# A minibinder against the cell wall assembly regulator SMI1

A histidine stood at the end of a helix in the cell wall assembly regulator SMI1 from Corynebacterium, marking one edge of the site examined here. Before it along the helix lay glutamines, aspartates and leucines, and beyond it ran a long loop rich in acidic residues. A minibinder of 74 residues was varied against this surface. All structures and binding changes described here were predicted by a computational model, and none was observed in an experiment.

Target sequence: MNGTSTITATLNELEFLMSTIYPPAFMALGDGMALADIQRTVNAYSPVLEKAGVDFPSELVELYHWHNGSNREDIIGPVQLLSLEEALETWRALIDARDTEFPSDDWYYPSWIPFAESWSDSYLCIDAKGVAGGNRGQIVEFNRNRPSRTIQALYMRDWFQQVVDDYALEELTRTHGIPAGEEGEDGLYDYDPEEPPEGPNCHVRFFEAGE

Starting binder sequence: SAPEEKEKKLEEVLEKVEGRKKYLKENGLEVTDEEITKVHEEYKDDLMELAKKGNLNVTPEVPYRLIRKMFYSN

A model of the two together, with the target as the first chain:
């Protein structure tokens, strides 16, 4: 709630860095949505919110006010930001699948609201409730077909700060003449301006569904 | 000026790292986290200040990762 004002500053810094370091992501960002349009879109999914027993997170309101997805362009590693409508439809589908497709009740929690897609069948979600031994606001990587789960950050602002850090490191490495590393070193191969920076290296916690 | 100071500080850190890399190589030693941490402790405040002057609002992990890249570059 009160922490959402700080995520906008982080998102604006990321946008500036995208424009400098990886223009394809910057150019692919959807327009930011007016708050009334966000509310209207979310209200069309009120049965999903009721079934999950959560309010729509203010962090996601701030995200979609900033920009509405990345139009299938990777912003960091293999991560693509979902538009609000894609996120809500994905959320509805995951909740519906829970009763028929998942092997256990702890495979997916309805409070895990997807906002990004990574690798086939993986999603980044904000936890609107704080389940699976974690906190409300934590960022969970969920895979439909595998039991491994990763908490990538304790709060959405921290997750986006990790992305800012990765872009900033790329800028410092690239624009100030630090030599590219040799093959096989810590991901320091020659940079490719046609690919985004690699994804965040930080993981808060790992666990498996069915534990 | 800020550009000149920035370039000079980065060159200073790179020279320090290259000196350590040369020493390690000459003695048949591997780069270790301890070597990286020693250089990081010496320059972390300077590198954080440099980032701030460039309008980069980063965490302290960025100076460490930058120095690590220097150790593993050619």
């Amino acid at each position: 709630m009160n922490g959402t004002s700080t995520i906008t500053a982080t998102l604006n810094e990321l946008e500036f860095l995208m424009s400098t370091i990886y223009p394809p992501a910057f150019m692919a960002l959807g327009d930011g949505m007016a708050l009334a349009d966000i509310q209207r879109t979310v209200n069309a999914y009120s049965p999903v919110l009721e079934k999950a027993g959560v309010d729509f997170p203010s962090e996601l309101v701030e995200l979609y006010h900033w920009h509405n997805g990345s139009n299938r362009e990777d912003i960091i590693g293999p991560v693509q930001l979902l538009s609000l409508e894609e996120a809500l439809e994905t959320w509805r589908a995951l909740i519906d699948a829970r009763d028929t497709e998942f092997p256990s009740d702890d495979w997916y929690y309805p409070s895990w609201i997807p906002f990004a897609e990574s690798w086939s069948d993986s999603y980044l979600c904000i936890d609107a409730k704080g389940v699976a031994g974690g906190n409300r606001g934590q960022i969970v990587e969920f895979n439909r077909n595998r039991p491994s789960r990763t908490i990538q950050a304790l709060y959405m602002r921290d997750w986006f700060q990790q992305v800012v850090d990765d872009y900033a490191l790329e800028e410092l490495t690239r624009t100030h003449g630090i030599p590219a590393g040799e093959e096989g070193e810590d991901g320091l191969y020659d940079y490719d301006p046609e690919e985004p920076p690699e994804g965040p290296n930080c993981h808060v916690r790992f666990f498996e569904a069915g534990e | 000026s800020a550009p000149e100071e920035k370039e000079k500080k980065l060159e200073e850190v790179l020279e320090k790292v290259e000196g350590r890399k040369k020493y390690l190589k000459e003695n048949g030693l591997e780069v270790t986290d301890e070597e990286i941490t020693k250089v990081h402790e010496e320059y972390k405040d300077d590198l954080m200040e440099l980032a701030k002057k460039g309008n980069l609002n980063v965490t302290p992990e960025v100076p460490y990762r930058l120095i690590r890249k220097m150790f593993y570059s050619n």

At the start, K6 and L10 of the binder's first helix rested against that histidine, H176. In the loop after the binder's second helix, L56 touched target L172, while N57 and T59 made hydrogen bonds in the region of target E13, Q161 and D165. The third helix supplied most of the remaining contacts, including a salt bridge from its R65 to target D166.

Each design was made from the best sequence up to that point, called the template, and was compared with it.

## 1. E61R

After E61R, the predicted affinity for the target was far lower. E61, in the binder's third helix, had made no lasting contact with the target, and the arginine form could not be placed on the target with confidence. The mutation reversed a charge, but no lost interaction explained the result. The starting sequence remained the template.

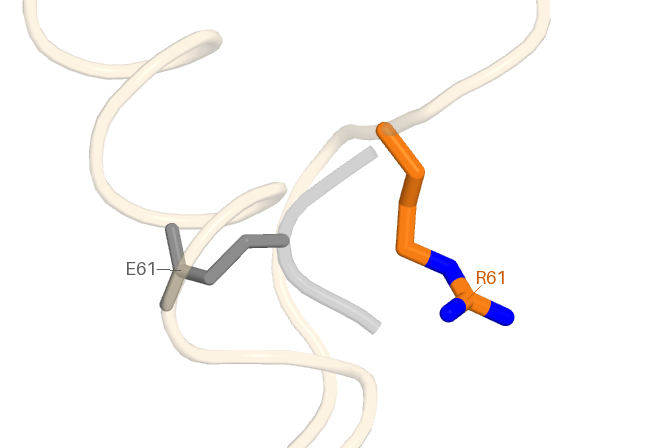
E61R laid onto the template's pose, with the old side chain gray and the new one orange; target residues, blue in close-ups, were too distant to be drawn. Only one of the repeated predictions is pictured each time, with dashes for its possible hydrogen bonds; the description keeps to bonds found in a majority of the models.

## 2. K6F and G54M

Against the target, the form with K6F and G54M was predicted to perform far better than the template. In the first helix, K6 had leaned on target H176 alone, whereas F6 lay against both H176 and L172. In the second helix, G54 had had no regular partner, and M54 only grazed target L172. The binder also shifted on the target.

A phenyl ring offers a broad nonpolar face suited to both a histidine ring and a leucine, which made F6 a plausible source of the gain. Its share could not be separated here from that of M54 or of the altered pose. Both mutations entered the template.

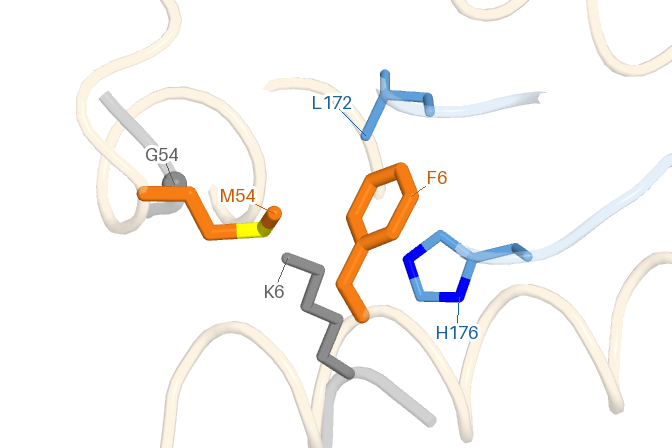
K6F and G54M with target L172 and H176.

## 3. E7P

When the binder carried E7P, its modelled affinity fell. Proline lay against target H176 as the glutamate had, and binder L66 even gained a contact with target I178, so the contacts did not account for the decline. Proline lacks the amide hydrogen used in helical hydrogen bonding and may have distorted the first helix beside F6. The mutation was set aside.

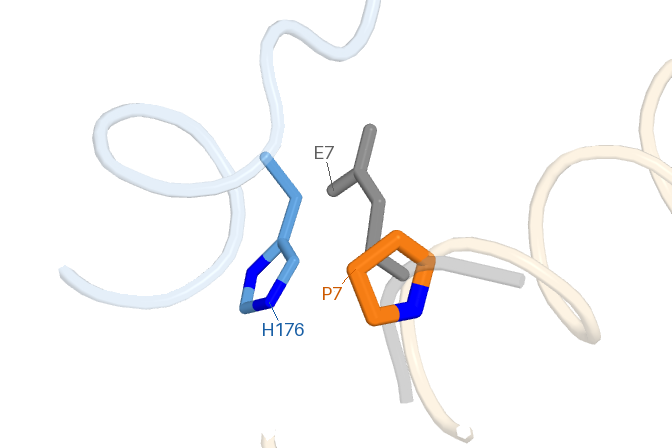
E7P with target H176.

## 4. T59N and K69W

With T59N and K69W tried together, binding dropped sharply, according to the model. The loop residue T59 had nestled against target Q161 and D165, hydrogen bonding to the aspartate through both its backbone and its side chain. K69, in the third helix, had rested on target L169.

No reliable arrangement of the complex emerged for this design. Asparagine may have failed to reproduce the geometry of the threonine hydroxyl, or tryptophan may have been too bulky, but the pairing left the cause unresolved. The template was unchanged.

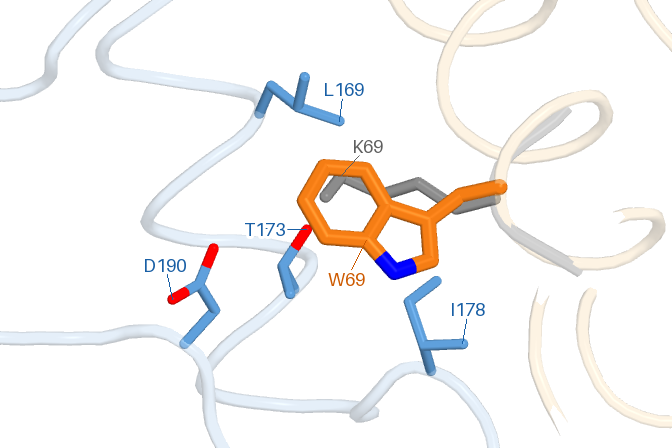
K69W laid onto the template's pose, with target L169, T173, I178 and D190.

## 5. E61R

In the presence of E61R, predicted binding appeared enhanced. In this template, E61 had only brushed target D165, a residue of like charge. R61 formed a salt bridge with target D166, donated hydrogen bonds to the backbone of target Q162 and E198, and lay along E198. Binder L66 also picked up a contact with target I178.

The long side chain and positive guanidinium group of arginine suited an acidic region between the target's helix and loop. The same mutation had fared far worse in design 1, before F6 and M54 were present, and the shift that accompanied them probably brought position 61 within reach of these partners. R61 was carried forward.

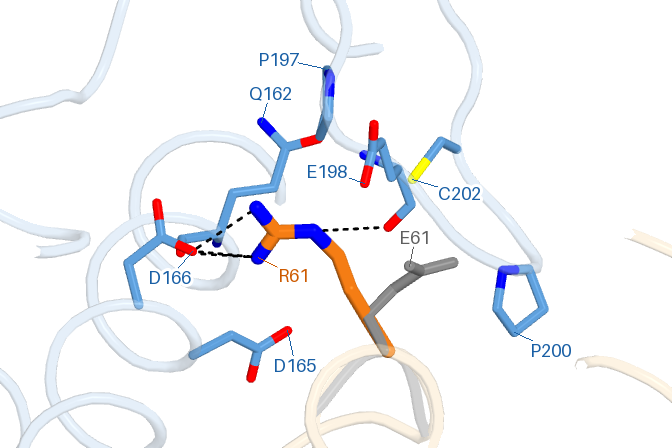
E61R, with the previous binder laid onto the new pose, among target residues including Q162, D165, D166 and E198.

## 6. L66G and K69R

After L66G and K69R, the computed affinity was much lower. Both positions lay in the third helix, where L66 had covered target L169, L172 and I178, and K69 had adjoined L169. The position of the mutated binder was uncertain.

Glycine removed a nonpolar side chain from this patch and is also a poor helix former, whereas arginine preserved the charge of lysine. Chemistry therefore pointed to L66G as the likelier cause, although neither mutation was tested alone. Neither was kept.

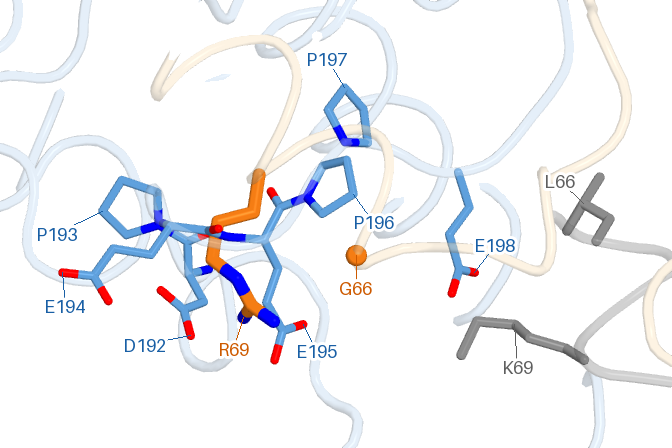
L66G and K69R laid onto the template's pose, with target residues D192 through E198.

## 7. T59H and R61H

The form with T59H and R61H performed far worse than the template in the prediction, and no binding mode could be assigned with confidence. The mutations replaced the threonine hydroxyl that had bonded to target D165 and the arginine that had paired with target D166. Histidine is bulkier than threonine, shorter than arginine and mostly uncharged at neutral pH, so it may have been a poor substitute at either position. The template retained T59 and R61.

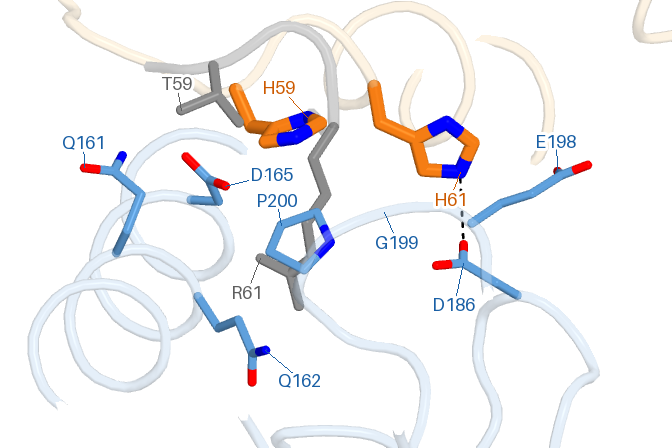
T59H and R61H with target residues including Q161, Q162, D165 and E198.

## 8. F6L

When the binder carried F6L, its expected affinity fell. Leucine kept the contact with target H176 but lost the one with L172, resembling the original lysine in this respect. Nonpolar character alone seemed insufficient here, and the larger aromatic ring was probably needed to span both target residues. This single mutation supported a role for F6, which stayed in the template.

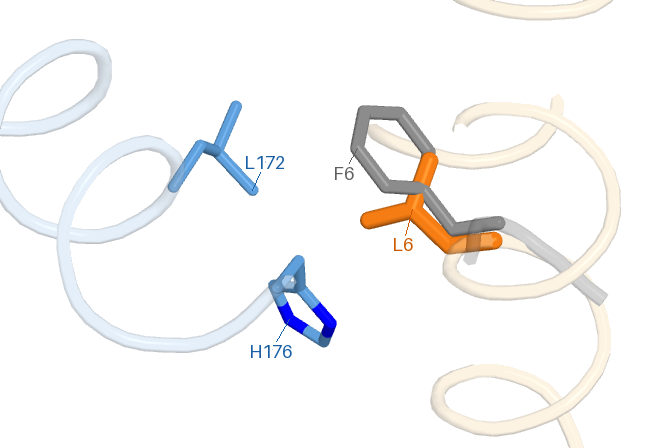
F6L with target L172 and H176.

## 9. A51I

With A51I tried, binding rose, according to the model. A51, in the second helix, had made no persistent contact, whereas I51 reached target L172. The binder's loop residue L56 also gained a contact with target A168. The larger, branched side chain presumably filled space beside L172 and extended the nonpolar cluster that included binder F6. I51 became part of the template.

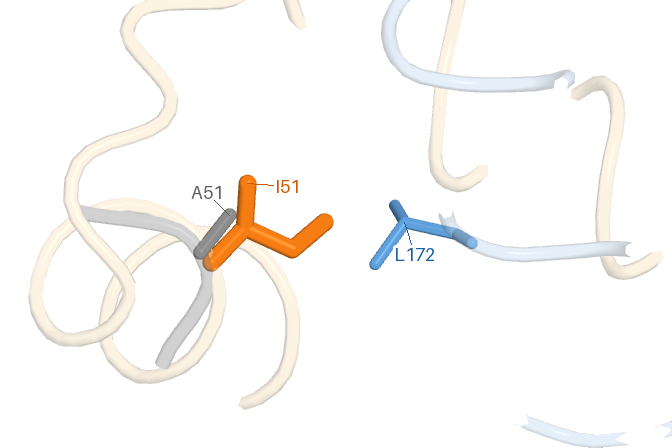
A51I with target L172.

## 10. R68A

In the presence of R68A, predicted binding appeared greatly diminished. R68 had reached from the third helix to form a salt bridge with E198 in the target's loop. Alanine offered neither the length nor the charge for this, and the design had no dependable placement on the target. The ion pair seemed to help hold the helix against the loop, and R68 was retained.

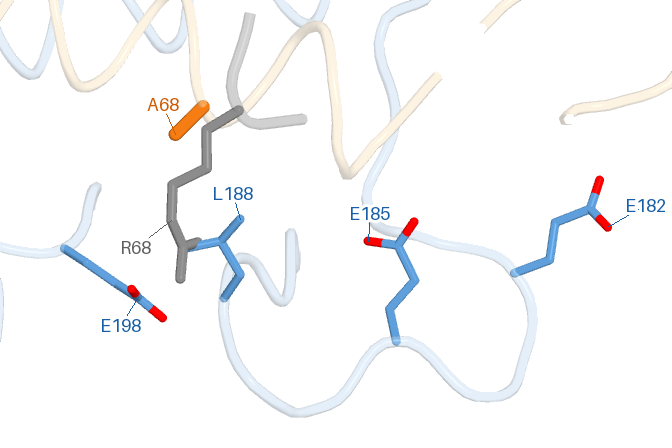
R68A with target E182, E185, L188 and E198.

## 11. R65P

After R65P, the modelled affinity was far lower. R65 had bridged to target D166 and E198 while lying against L169, and no trustworthy complex was obtained without it. Proline removed the charge and also put a helix breaker inside the binder's third helix. Either effect could have produced the loss, and the mutation was discarded.

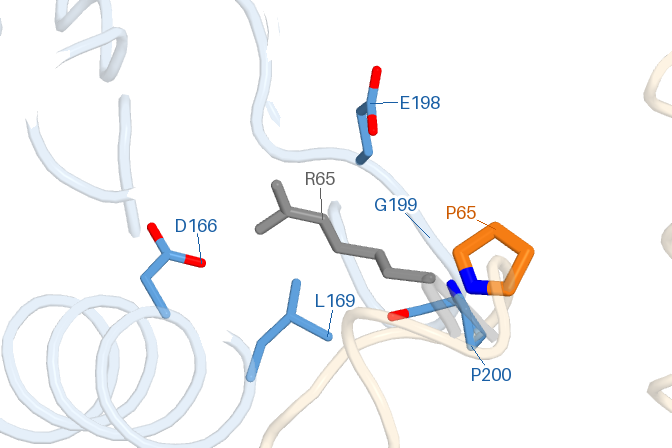
R65P laid onto the template's pose, with target residues including D166, L169 and E198.

## 12. K69I

Against the target, the K69I form was predicted to perform about on a par with the template. K69 had touched target L169 and I178 without forming a salt bridge, and isoleucine preserved the contact with L169. This suggested that the lysine served mainly through its hydrocarbon stem and that its charge was dispensable. With no clear gain from the exchange, the template kept K69.

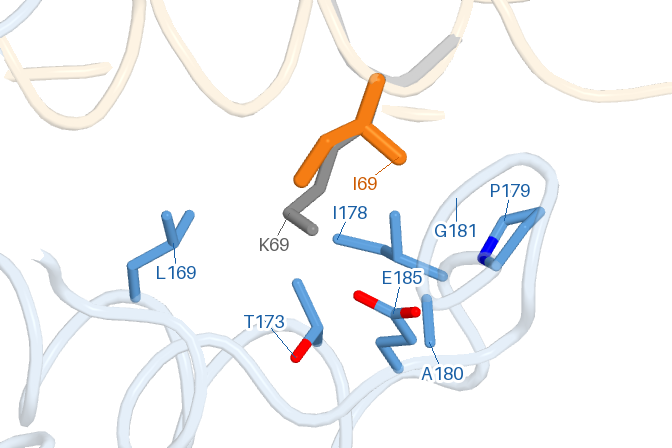
K69I with target residues including L169, T173 and I178.

## 13. R68D and K69E

When the binder carried R68D and K69E, its computed affinity fell steeply, and its location on the target became doubtful. Aspartate put a negative charge where R68 had paired with target E198, and glutamate added another where K69 had met target L169 and I178.

Repulsion from the acidic target was a reasonable explanation. However, removing R68 had been enough for a large loss in design 10, so the contribution of K69E remained unknown. Neither mutation was adopted.

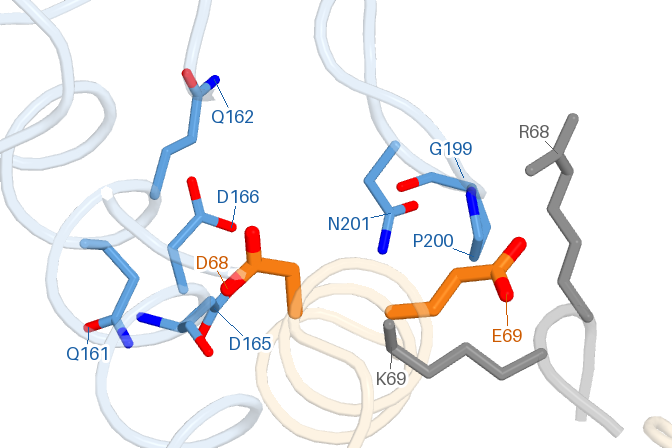
R68D and K69E laid onto the template's pose, with target residues including Q161, Q162, D165 and D166.

## 14. K69G

With K69G tried alone, binding dropped markedly in the model, which gave no assured fit for the complex. Glycine left no side chain to cover target L169 and I178. Since uncharged isoleucine had been tolerated, the loss more probably reflected missing nonpolar bulk, a less stable third helix, or both. K69 again stayed.

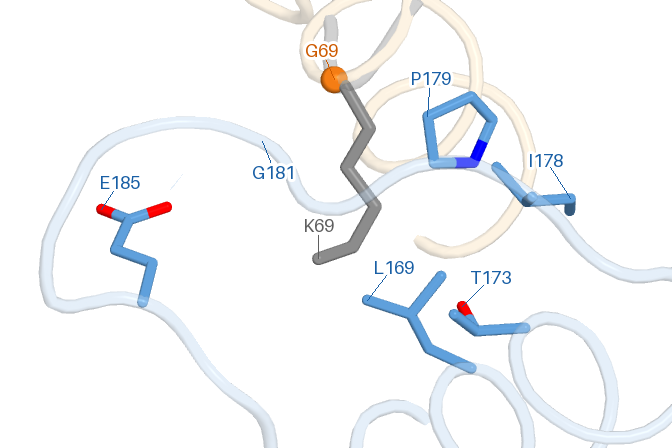
K69G laid onto the template's pose, with target residues including L169, T173 and I178.

## 15. E7K

In the presence of E7K, predicted binding appeared essentially unaffected. E7 had lain against target H176 and formed a hydrogen bond with it, while K7 made only glancing contact. That bond evidently added little, as is common for polar interactions exposed to water. Taken with design 3, the result suggested that a helix-compatible residue mattered more here than a particular charge. The template kept E7.

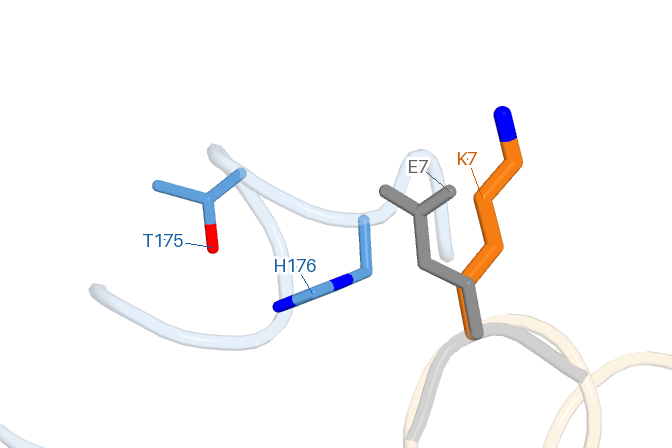
E7K with target T175 and H176.

## 16. R61Y

After R61Y, the predicted affinity was much lower. In this template, R61 had formed salt bridges with target D165 and D166, along with hydrogen bonds to the backbone of target Q162 and E198. The tyrosine form yielded no convincing bound structure. Although large and able to donate a hydrogen bond, a neutral phenol probably could not replace a guanidinium group among these acceptors. The mutation was not carried forward.

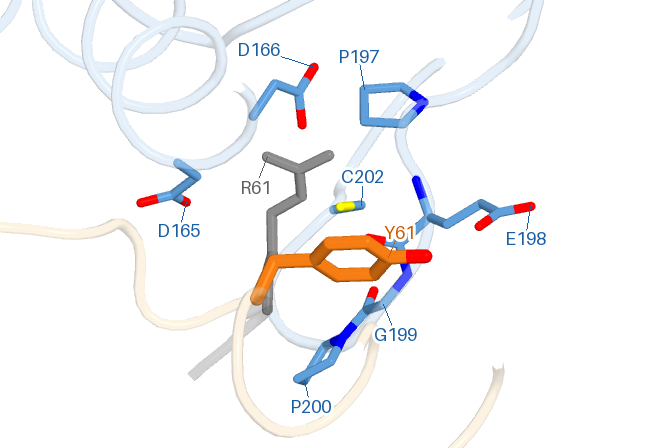
R61Y laid onto the template's pose, with target residues including D165, D166 and E198.

## The resulting binder

The best design overall was design 9, which combined K6F, A51I, G54M and E61R. It was predicted to bind far better than the starting sequence, and its interface was modelled with confidence.

Final binder sequence: SAPEEFEKKLEEVLEKVEGRKKYLKENGLEVTDEEITKVHEEYKDDLMELIKKMNLNVTPRVPYRLIRKMFYSN

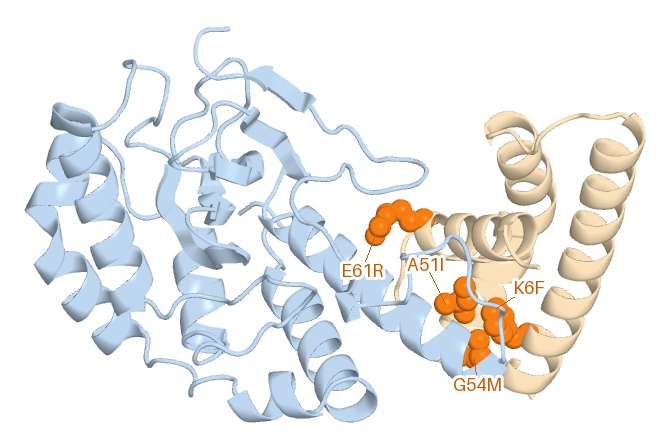
The whole final complex, with the target pale blue, the binder pale orange and the side chains that differ from the start shown as orange spheres.

## What the target asked of a binder

Around target L169, L172, H176 and I178, the predictions favored nonpolar side chains with sufficient reach. At binder position 6, an aromatic ring outperformed leucine, and at 51, isoleucine outperformed alanine. Position 69 accepted the hydrocarbon bulk of either lysine or isoleucine. Binder L10, L56 and L66 completed this surface, though none was varied alone, and M54 had no demonstrated role of its own.

Around target D165, D166 and E198, the predictions favored arginine at binder positions 61, 65 and 68. The benefit at 61 appeared only once F6 and M54 were in place, and the evidence at 65 rested on its contacts and a proline substitution. Nearby, binder N57 and T59 supplied hydrogen bonds from the loop. Both designs that replaced T59 fared far worse, although each carried a second mutation.

The predictions disfavored proline in the contacting helices, glycine on the binding face of the third helix, and neutral or acidic replacements for arginines already paired with the target's carboxylates.